Student: How does an antibody grip a site that mixes exposed hydrophobic side chains with charged arginines? The target is a FeoA-like domain protein of ferrous iron transport, from the Terrabacteria group.

Target: MTLDELPRSGRAMVTGLDASGAARRRLMDLGVLPGVEVTAEGTSPLGDPTAYRVRDTVIALRRVQARGIHVVLWGER

Starting Fv: VH: EVQLVQSGAEVKKPGESLKISCKASGYTSTEALYGWVRQMPGKGLEWMGIIDLGDSRTRYSPSFQGQVTISADKSISTAYLQWSSLKASDTAMYYCARDTAEFLYFAYWGQGTLVTVSS VL: DIQMTQSPSSLSASVGDRVTITCQASQDVGFYLNWYQQKPGKAPKLLIYDADNLQTGVPSRFSGSGSGTDFTLTISSLQPEDIATYYCQQMNGFSPATFGQGTKVEIK

The two are predicted to dock like this:
Amino acid sequence: MTLDELPRSGRAMVTGLDASGAARRRLMDLGVLPGVEVTAEGTSPLGDPTAYRVRDTVIALRRVQARGIHVVLWGER
Amino acid sequence: EVQLVQSGAEVKKPGESLKISCKASGYTSTEALYGWVRQMPGKGLEWMGIIDLGDSRTRYSPSFQGQVTISADKSISTAYLQWSSLKASDTAMYYCARDTAEFLYFAYWGQGTLVTVSS
Amino acid sequence: DIQMTQSPSSLSASVGDRVTITCQASQDVGFYLNWYQQKPGKAPKLLIYDADNLQTGVPSRFSGSGSGTDFTLTISSLQPEDIATYYCQQMNGFSPATFGQGTKVEIK
Repeated sequence: MTLDELPRSGRAMVTGLDASGAARRRLMDLGVLPGVEVTAEGTSPLGDPTAYRVRDTVIALRRVQARGIHVVLWGER
Repeated sequence: EVQLVQSGAEVKKPGESLKISCKASGYTSTEALYGWVRQMPGKGLEWMGIIDLGDSRTRYSPSFQGQVTISADKSISTAYLQWSSLKASDTAMYYCARDTAEFLYFAYWGQGTLVTVSS
Repeated sequence: DIQMTQSPSSLSASVGDRVTITCQASQDVGFYLNWYQQKPGKAPKLLIYDADNLQTGVPSRFSGSGSGTDFTLTISSLQPEDIATYYCQQMNGFSPATFGQGTKVEIK
């Protein structure tokens, strides 16, 4: 599934990124890496962007960005 | 190429209604957000609000909540800014702007619409 | 509301000078801080997004830095075409966006 499909308070593990170049490097610098847990914290009143917790940091991702981040639900081993 | 073309300058009297437009052309994302920005003569930029053209969800600056109406017609890729009763203090330049859909910053700007409200 | 305060309000510098403009947020805005240039009689133009990313087509003499509450726009070597008013803006989609009051840059 992709990160934009994660419901509020949902937890997931990153499995891959579609982004390349500078966009990919920025996501990786923010801690969005394969094997890392992400949690959906809440969506803005407009329904985009959504706040995600990655380690100790909360980042806002637009739906277009989140759609390029592949995840599996945390605890589905 | 995204282009934002605004409706022409307006000269109005206090108490009159007004609706100005911002038409997007070129590549149009269904997920891009459109904003309105006021600039009073000789003053800085003020964010008025933002709208999703797809579903018309809108958010206003507290300073403009209840003072204007932001609306859209997605069938013609157009955003609107509307007053039911203009005041002399509404005299300003009004810009529309669009984000990139991937990021929430104003990458594209219209040419501006000058609104003059005087007796 | 998040207040954005720019310094200085105006400045005058010579061609070739290094120019620094600061922007201070009343609350932590992370890296969600943009810089715009507005030349007289023209619409604003995006220069820097998300604190330090240069927009496509903007000359490399422009750079941004900072995070949290303190941000800086730098012009490494001022050119005549850089006469403009510069605005910072915080915008993250969760709180109302706000602009700084602007910094007018002139050539001596």

Tutor: It must cover greasy surface while giving the charges and backbone polar partners. All structures and binding effects here are computed, with no experimental measurement behind them. Numbering runs sequentially along each chain; binder residues carry VH or VL, and unmarked residues are the target's. Each variant is compared with the incumbent, the best design so far.

Student: What do VH Asp52Asn and VH Arg57Lys do? In CDR-H2, the aspartate has no steady contact and the arginine rests against Leu46.

Tutor: They are expected to enhance affinity, and both carry forward. VH Lys57 stays against Leu46, while VH Asn52 hydrogen-bonds to its backbone, although VH Ala101 loses a backbone bond with Arg62. An amide can donate to a carbonyl where a carboxylate cannot, which may help.

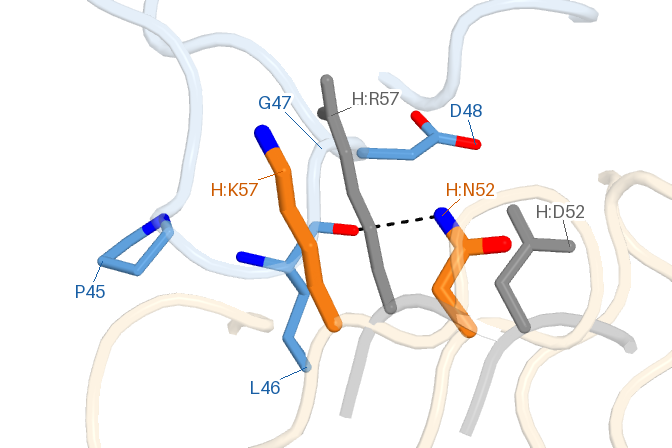
VH Asp52Asn and Arg57Lys beside Leu46 and Gly47, with old side chains gray, new ones orange and target residues blue. Only one of the repeated predictions is pictured each time, with dashes for its possible hydrogen bonds; the description keeps to bonds found in a majority of the models.

Student: And VH Lys57Met with VH Asp99Tyr? The lysine touches Leu46, and the CDR-H3 aspartate forms a salt bridge with Arg62.

Tutor: The pair is predicted to be severely damaging. No reliable binding arrangement emerges. Removing Arg62's charge partner is a plausible cause.

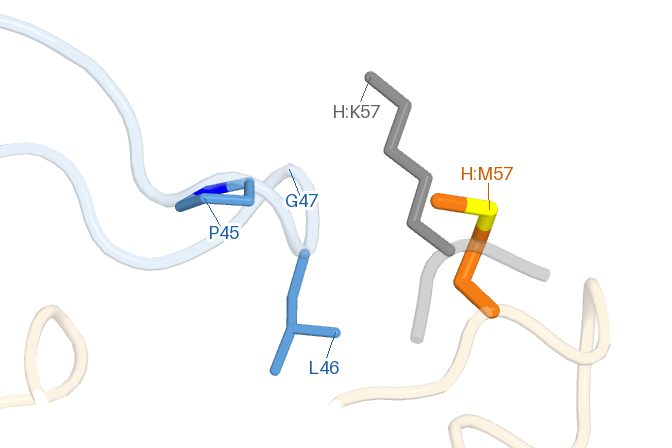
VH Lys57Met near Pro45, Leu46 and Gly47.

Student: What about VH Leu33Phe and VL Phe31Tyr? The CDR-H1 leucine lies against Arg62, the CDR-L1 phenylalanine against Arg26 and Leu30.

Tutor: The modelled interface improves, making this the incumbent. VH Phe33 spans Leu46, Asp48 and Arg62, VL Tyr31 keeps the old contacts, and VH Phe103 gains Ala23 and Gln65. A broad ring may suit both leucine and the flat guanidinium group, though neither substitution is isolated.

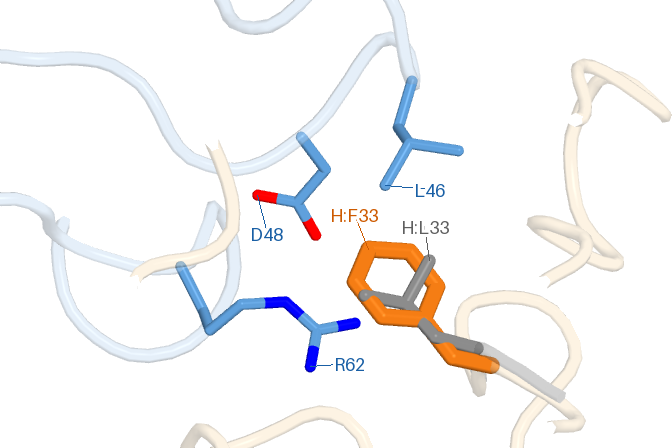
VH Leu33Phe with Leu46, Asp48 and Arg62.

Student: Take VH Ala101Gly and VH Phe103Trp. The alanine grazes Arg62 and Val64; the phenylalanine contacts Ala23 and Gln65.

Tutor: These are expected to reduce affinity. Both new residues make backbone hydrogen bonds with Arg62, and the tryptophan retains the packing, so the contacts offer no explanation. Glycine might loosen the loop.

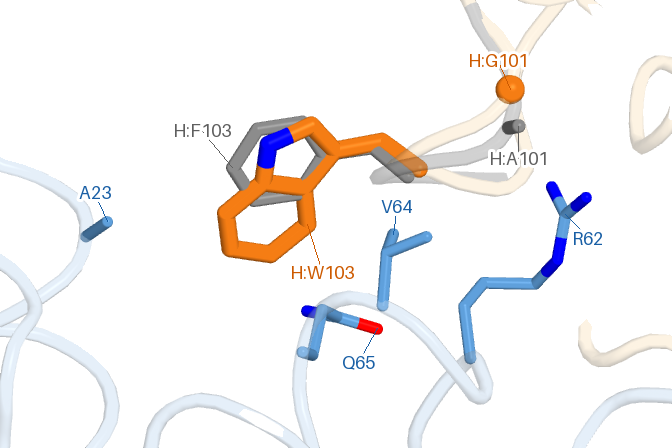
VH Ala101Gly and Phe103Trp among Ala23, Arg62, Val64 and Gln65.

Student: Suppose VH Lys57Val joins VL Tyr31Ser, replacing residues that touch Leu46 and the Arg26–Leu30 patch, respectively?

Tutor: The modelled interface deteriorates. Valine still meets Leu46, but serine makes no lasting contact, and Arg26's salt bridge shifts from VL Asp52 to VL Asp50. Serine is probably too small to cover that helix surface.

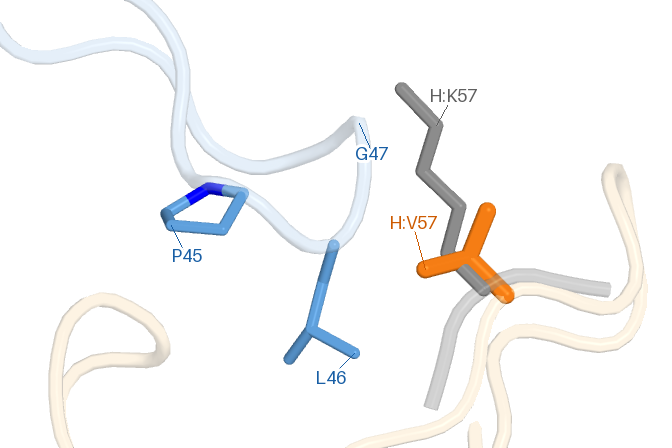
VH Lys57Val beside Pro45, Leu46 and Gly47.

Student: How about VH Phe103Val with VL Phe94Thr? The first ring meets Ala23 and Gln65; the second, in CDR-L3, nestles among Thr43, Ser44, Pro49, Thr50, Ala51 and Ala60.

Tutor: Expected affinity falls sharply, and the complex cannot be placed with confidence. Short, branched side chains presumably cannot fill the space those rings occupy.

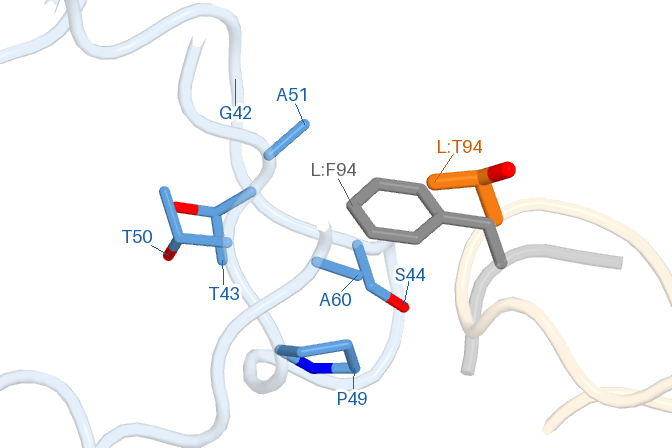
VL Phe94Thr near Thr43, Pro49, Ala51 and Ala60.

Student: And VL Tyr31Met with VL Tyr32Ile? The former tyrosine covers Arg26 and Leu30; the latter leans on Ala60 and hydrogen-bonds to its backbone.

Tutor: That is predicted to be highly damaging. Methionine only brushes Arg26, isoleucine finds no steady partner, and VL Asp50 and VL Asp52 lose their bonds to Arg26. Hydrophobicity alone seems insufficient here.

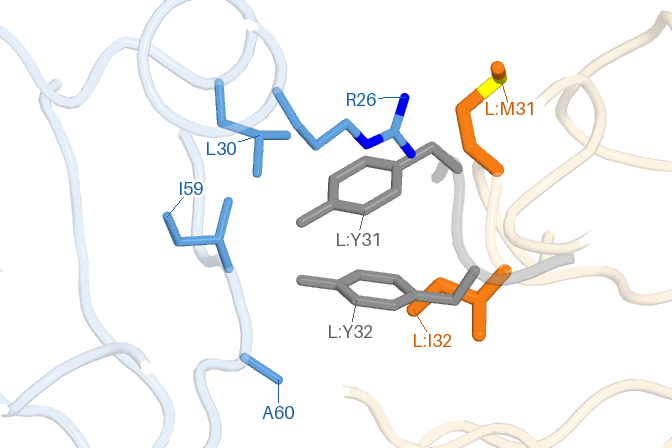
VL Tyr31Met and Tyr32Ile facing Arg26, Leu30 and Ala60.

Student: What of VH Thr58Tyr and VL Tyr32Glu? The threonine skims Leu46, while the tyrosine holds Ala60.

Tutor: The modelled interface deteriorates greatly. VH Tyr58 still only skims Leu46, VL Glu32 hardly reaches Ala60, and VH Phe33 loses Arg62. Glutamate likely replaces neither the ring nor its hydrogen-bond donor.

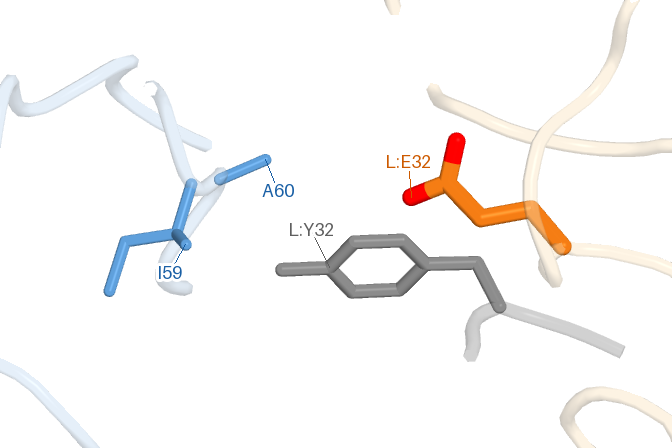
VL Tyr32Glu beside Ile59 and Ala60.

Student: Consider VL Tyr32Phe with VL Asp52Glu. The tyrosine bonds to Ala60, and the CDR-L2 aspartate pairs with Arg26.

Tutor: They are expected to reduce affinity substantially. Phenylalanine keeps the packing without the hydrogen bond, and glutamate loses the salt bridge. Both polar contacts may depend on precise geometry.

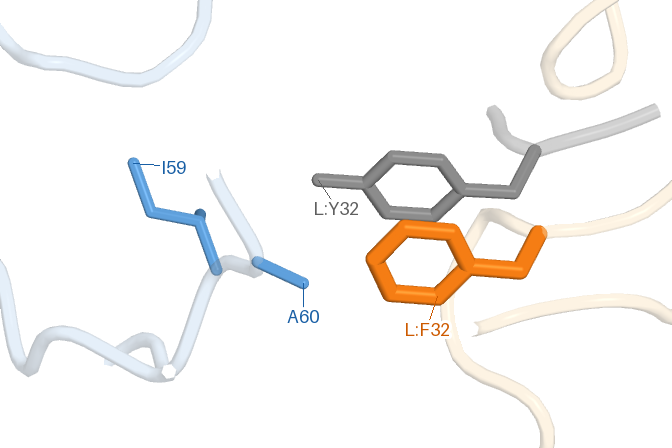
VL Tyr32Phe next to Ile59 and Ala60.

Student: What happens with VH Phe33Val and VH Glu102Tyr? The ring spans Leu46, Asp48 and Arg62; the glutamate lies on Val64.

Tutor: The prediction is severe damage, with no dependable pose. Valine may leave a gap, or tyrosine may crowd CDR-H3.

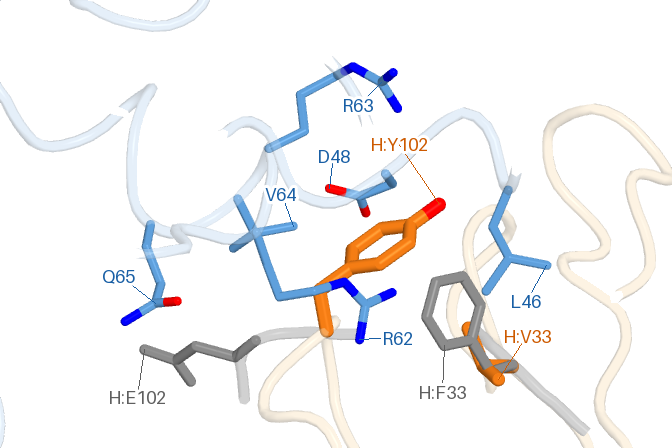
VH Phe33Val and Glu102Tyr, laid onto the earlier design's pose, near Leu46, Arg62 and Val64.

Student: And VL Tyr32Trp with VL Gly93Asp? The tyrosine engages Ala60, and the glycine makes a backbone hydrogen bond with Ser44.

Tutor: The modelled interface deteriorates drastically, leaving the binding position uncertain. Tryptophan lacks the hydroxyl, and aspartate might disturb a backbone shape that glycine permits.

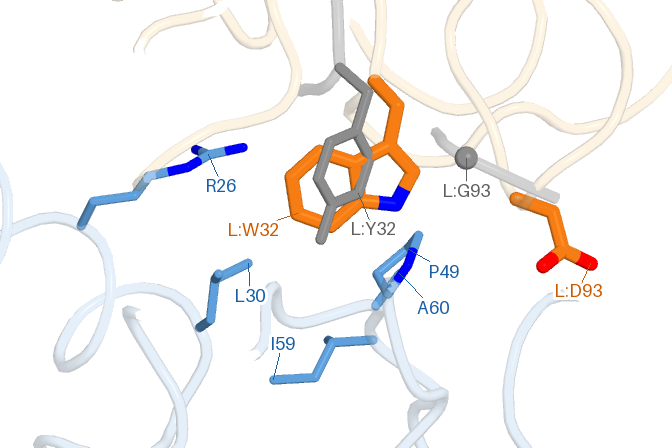
VL Tyr32Trp and Gly93Asp near Arg26, Pro49 and Ala60.

Student: How do VH Ala101Pro and VH Glu102Lys fare? The alanine lightly touches Arg62 and Val64; the glutamate rests on Val64.

Tutor: They are predicted to be very damaging. Proline makes a backbone bond with Arg62 and lysine keeps Val64, but VH Phe103 loses Ala23 and Gln65. Proline could reshape the loop, and nearby arginines could repel lysine.

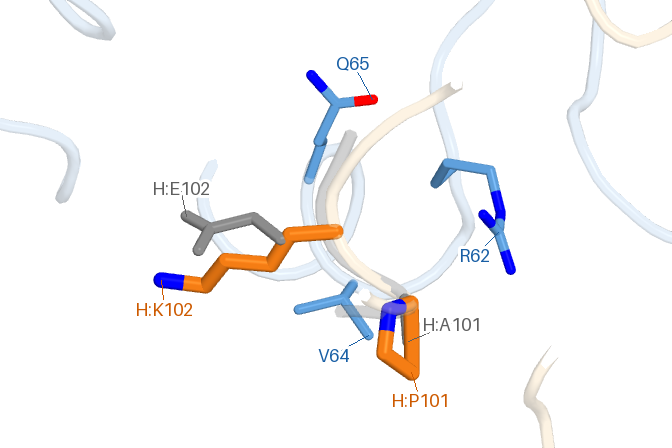
VH Ala101Pro and Glu102Lys with Arg62, Val64 and Gln65.

Student: What about VH Phe33Tyr and VL Phe94Asn? One ring reaches from Leu46 to Arg62; the other covers the patch around Pro49 and Ala51.

Tutor: A large loss of affinity is expected, and no trustworthy pose appears. Asparagine probably covers that patch poorly; the tyrosine cannot be judged separately.

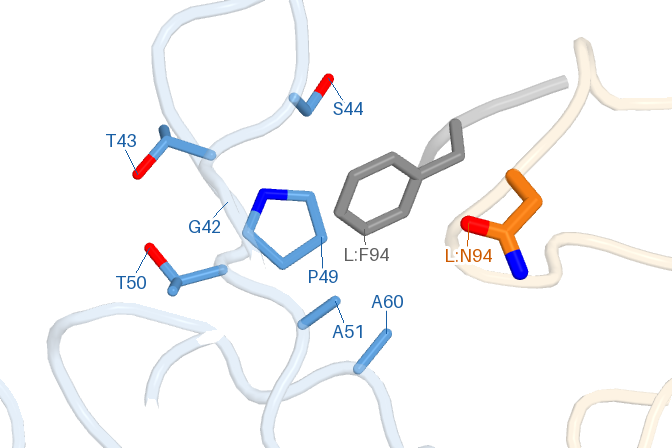
VL Phe94Asn, laid onto the earlier design's pose, near Thr43, Pro49 and Ala51.

Student: Take VH Asp99Glu and VL Phe94Trp, at the Arg62 salt bridge and that same patch.

Tutor: The modelled interface deteriorates severely. Yet the bridge survives, tryptophan adds Pro45, and salt bridges to Arg26 and Arg63 appear, while VH Phe103 loses Gln65. These contacts hardly account for it; the larger side chains may strain the fit.

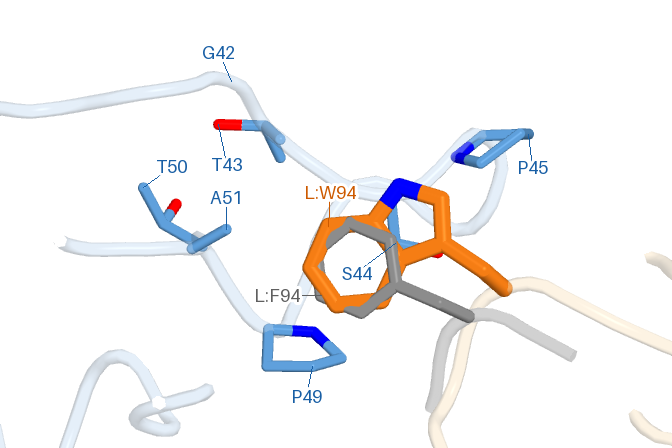
VL Phe94Trp among Thr43, Pro45, Pro49 and Ala51.

Student: And VH Arg59Lys with VH Glu102Asp, where the old residues touch Leu46 and Val64, respectively?

Tutor: This variant is predicted to be damaging. Both contacts persist, though VH Phe103 loses Ala23. Shorter side chains may fit less snugly, but the cause is unclear.

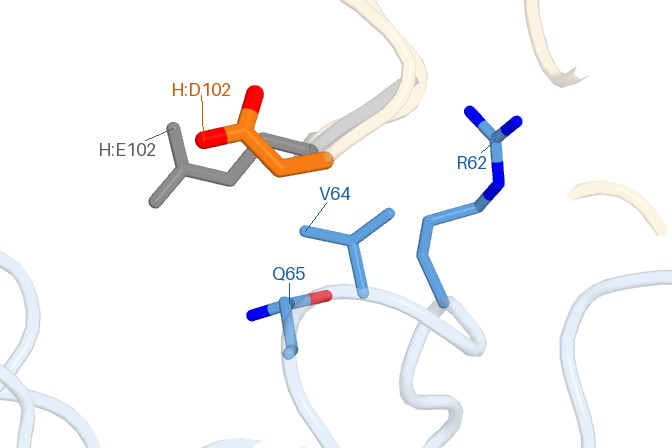
VH Glu102Asp beside Arg62, Val64 and Gln65.

Student: What of VH Asn52Pro and VH Asp55Leu? The asparagine bonds to Leu46's backbone; the aspartate brushes Leu46 and Gly47.

Tutor: They are predicted to be tolerated, with little change, so the incumbent stays. Proline sits against Leu46 and leucine against Gly47. Packing may compensate for the lost hydrogen bond.

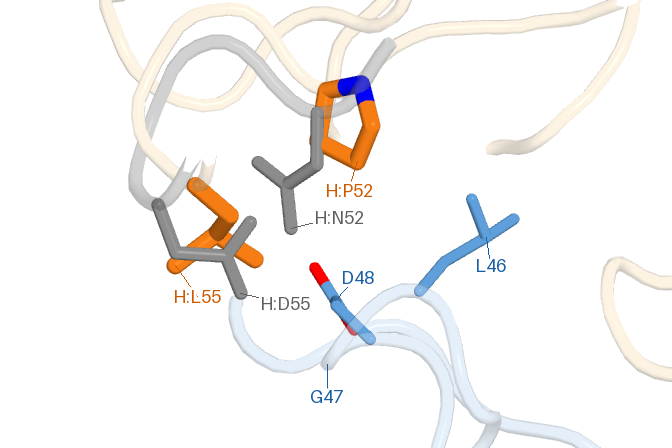
VH Asn52Pro and Asp55Leu along Leu46, Gly47 and Asp48.

Student: Suppose VH Asp55Glu accompanies VH Phe106Tyr? The aspartate grazes Leu46 and Gly47, and the phenylalanine has no steady target contact.

Tutor: The pair is predicted to be advantageous and becomes the incumbent. VH Glu55 and VH Glu31 both gain salt bridges with Arg63, while the tyrosine still makes no steady contact. Glutamate's extra reach plausibly helps, though an indirect contribution from tyrosine remains possible.

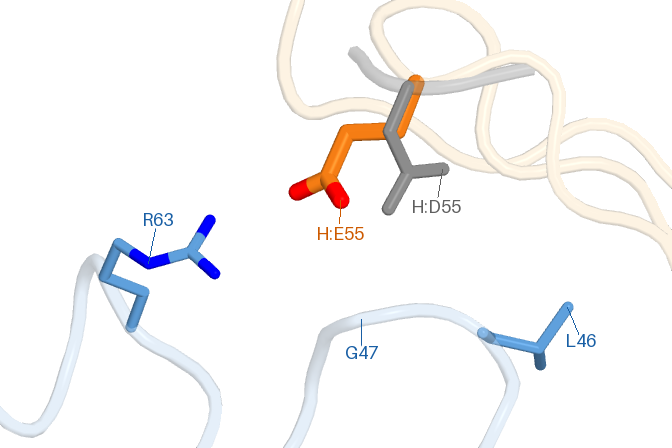
VH Asp55Glu with Leu46, Gly47 and Arg63.

Student: And VH Phe33Glu with VL Tyr32Phe? The phenylalanine contacts Leu46, Asp48 and Arg62; the tyrosine holds Ala60.

Tutor: These are expected to reduce affinity greatly. Glutamate pairs with Arg62 but sits near the like-charged Asp48, and the hydrogen bonds to the Ala60 and Leu46 backbones disappear. Repulsion and lost bonds probably outweigh the new bridge.

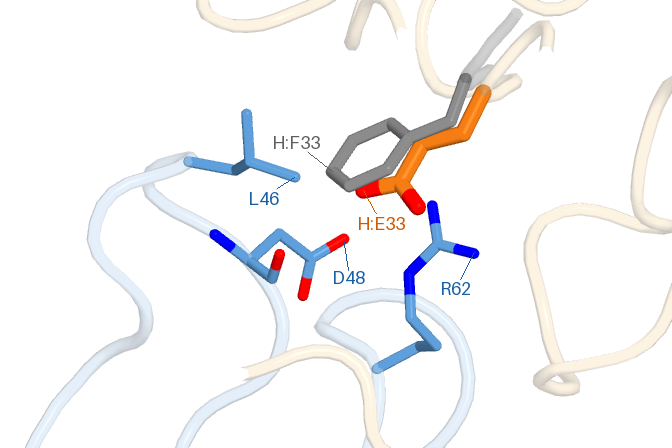
VH Phe33Glu among Leu46, Asp48 and Arg62.

Student: Which design comes out best overall?

Tutor: The one carrying VH Leu33Phe, Asp52Asn, Asp55Glu, Arg57Lys and Phe106Tyr, plus VL Phe31Tyr. Its modelled interface is confidently placed and greatly improved over the start.

Final Fv: VH: EVQLVQSGAEVKKPGESLKISCKASGYTSTEAFYGWVRQMPGKGLEWMGIINLGESKTRYSPSFQGQVTISADKSISTAYLQWSSLKASDTAMYYCARDTAEFLYYAYWGQGTLVTVSS VL: DIQMTQSPSSLSASVGDRVTITCQASQDVGYYLNWYQQKPGKAPKLLIYDADNLQTGVPSRFSGSGSGTDFTLTISSLQPEDIATYYCQQMNGFSPATFGQGTKVEIK

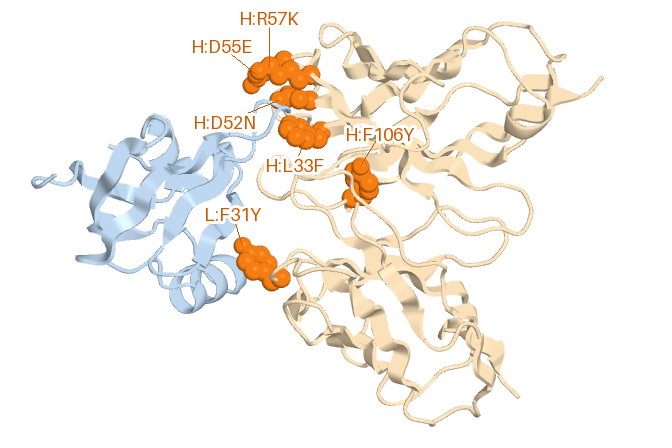
The whole final complex, target pale blue and binder pale orange, with side chains that differ from the start as orange spheres.

Student: So what does this target want from a binder?

Tutor: The predictions favor aromatic cover with well-placed acids, though paired substitutions leave individual contributions uncertain. They favor phenylalanine at VH 33 between Leu46 and Arg62, at VH 103 by Gln65, and at VL 94 over Pro49 and Ala51. Tyrosine suits VL 31, against Arg26 and Leu30, and especially VL 32, where it bonds to Ala60's backbone.

For the arginines, they favor VH Asp99 at Arg62, VH Glu31 and VH Glu55 at Arg63, and VL Asp52 at Arg26, with VH Glu102 kept against Val64. Around Leu46, either hydrogen bonding or packing from VH 52 appears workable.

They argue against shrinking those rings or enlarging them to tryptophan, removing the VL Tyr32 hydroxyl, and placing an acid beside Asp48. Even an aspartate–glutamate swap needs care, because reach seems to matter alongside charge.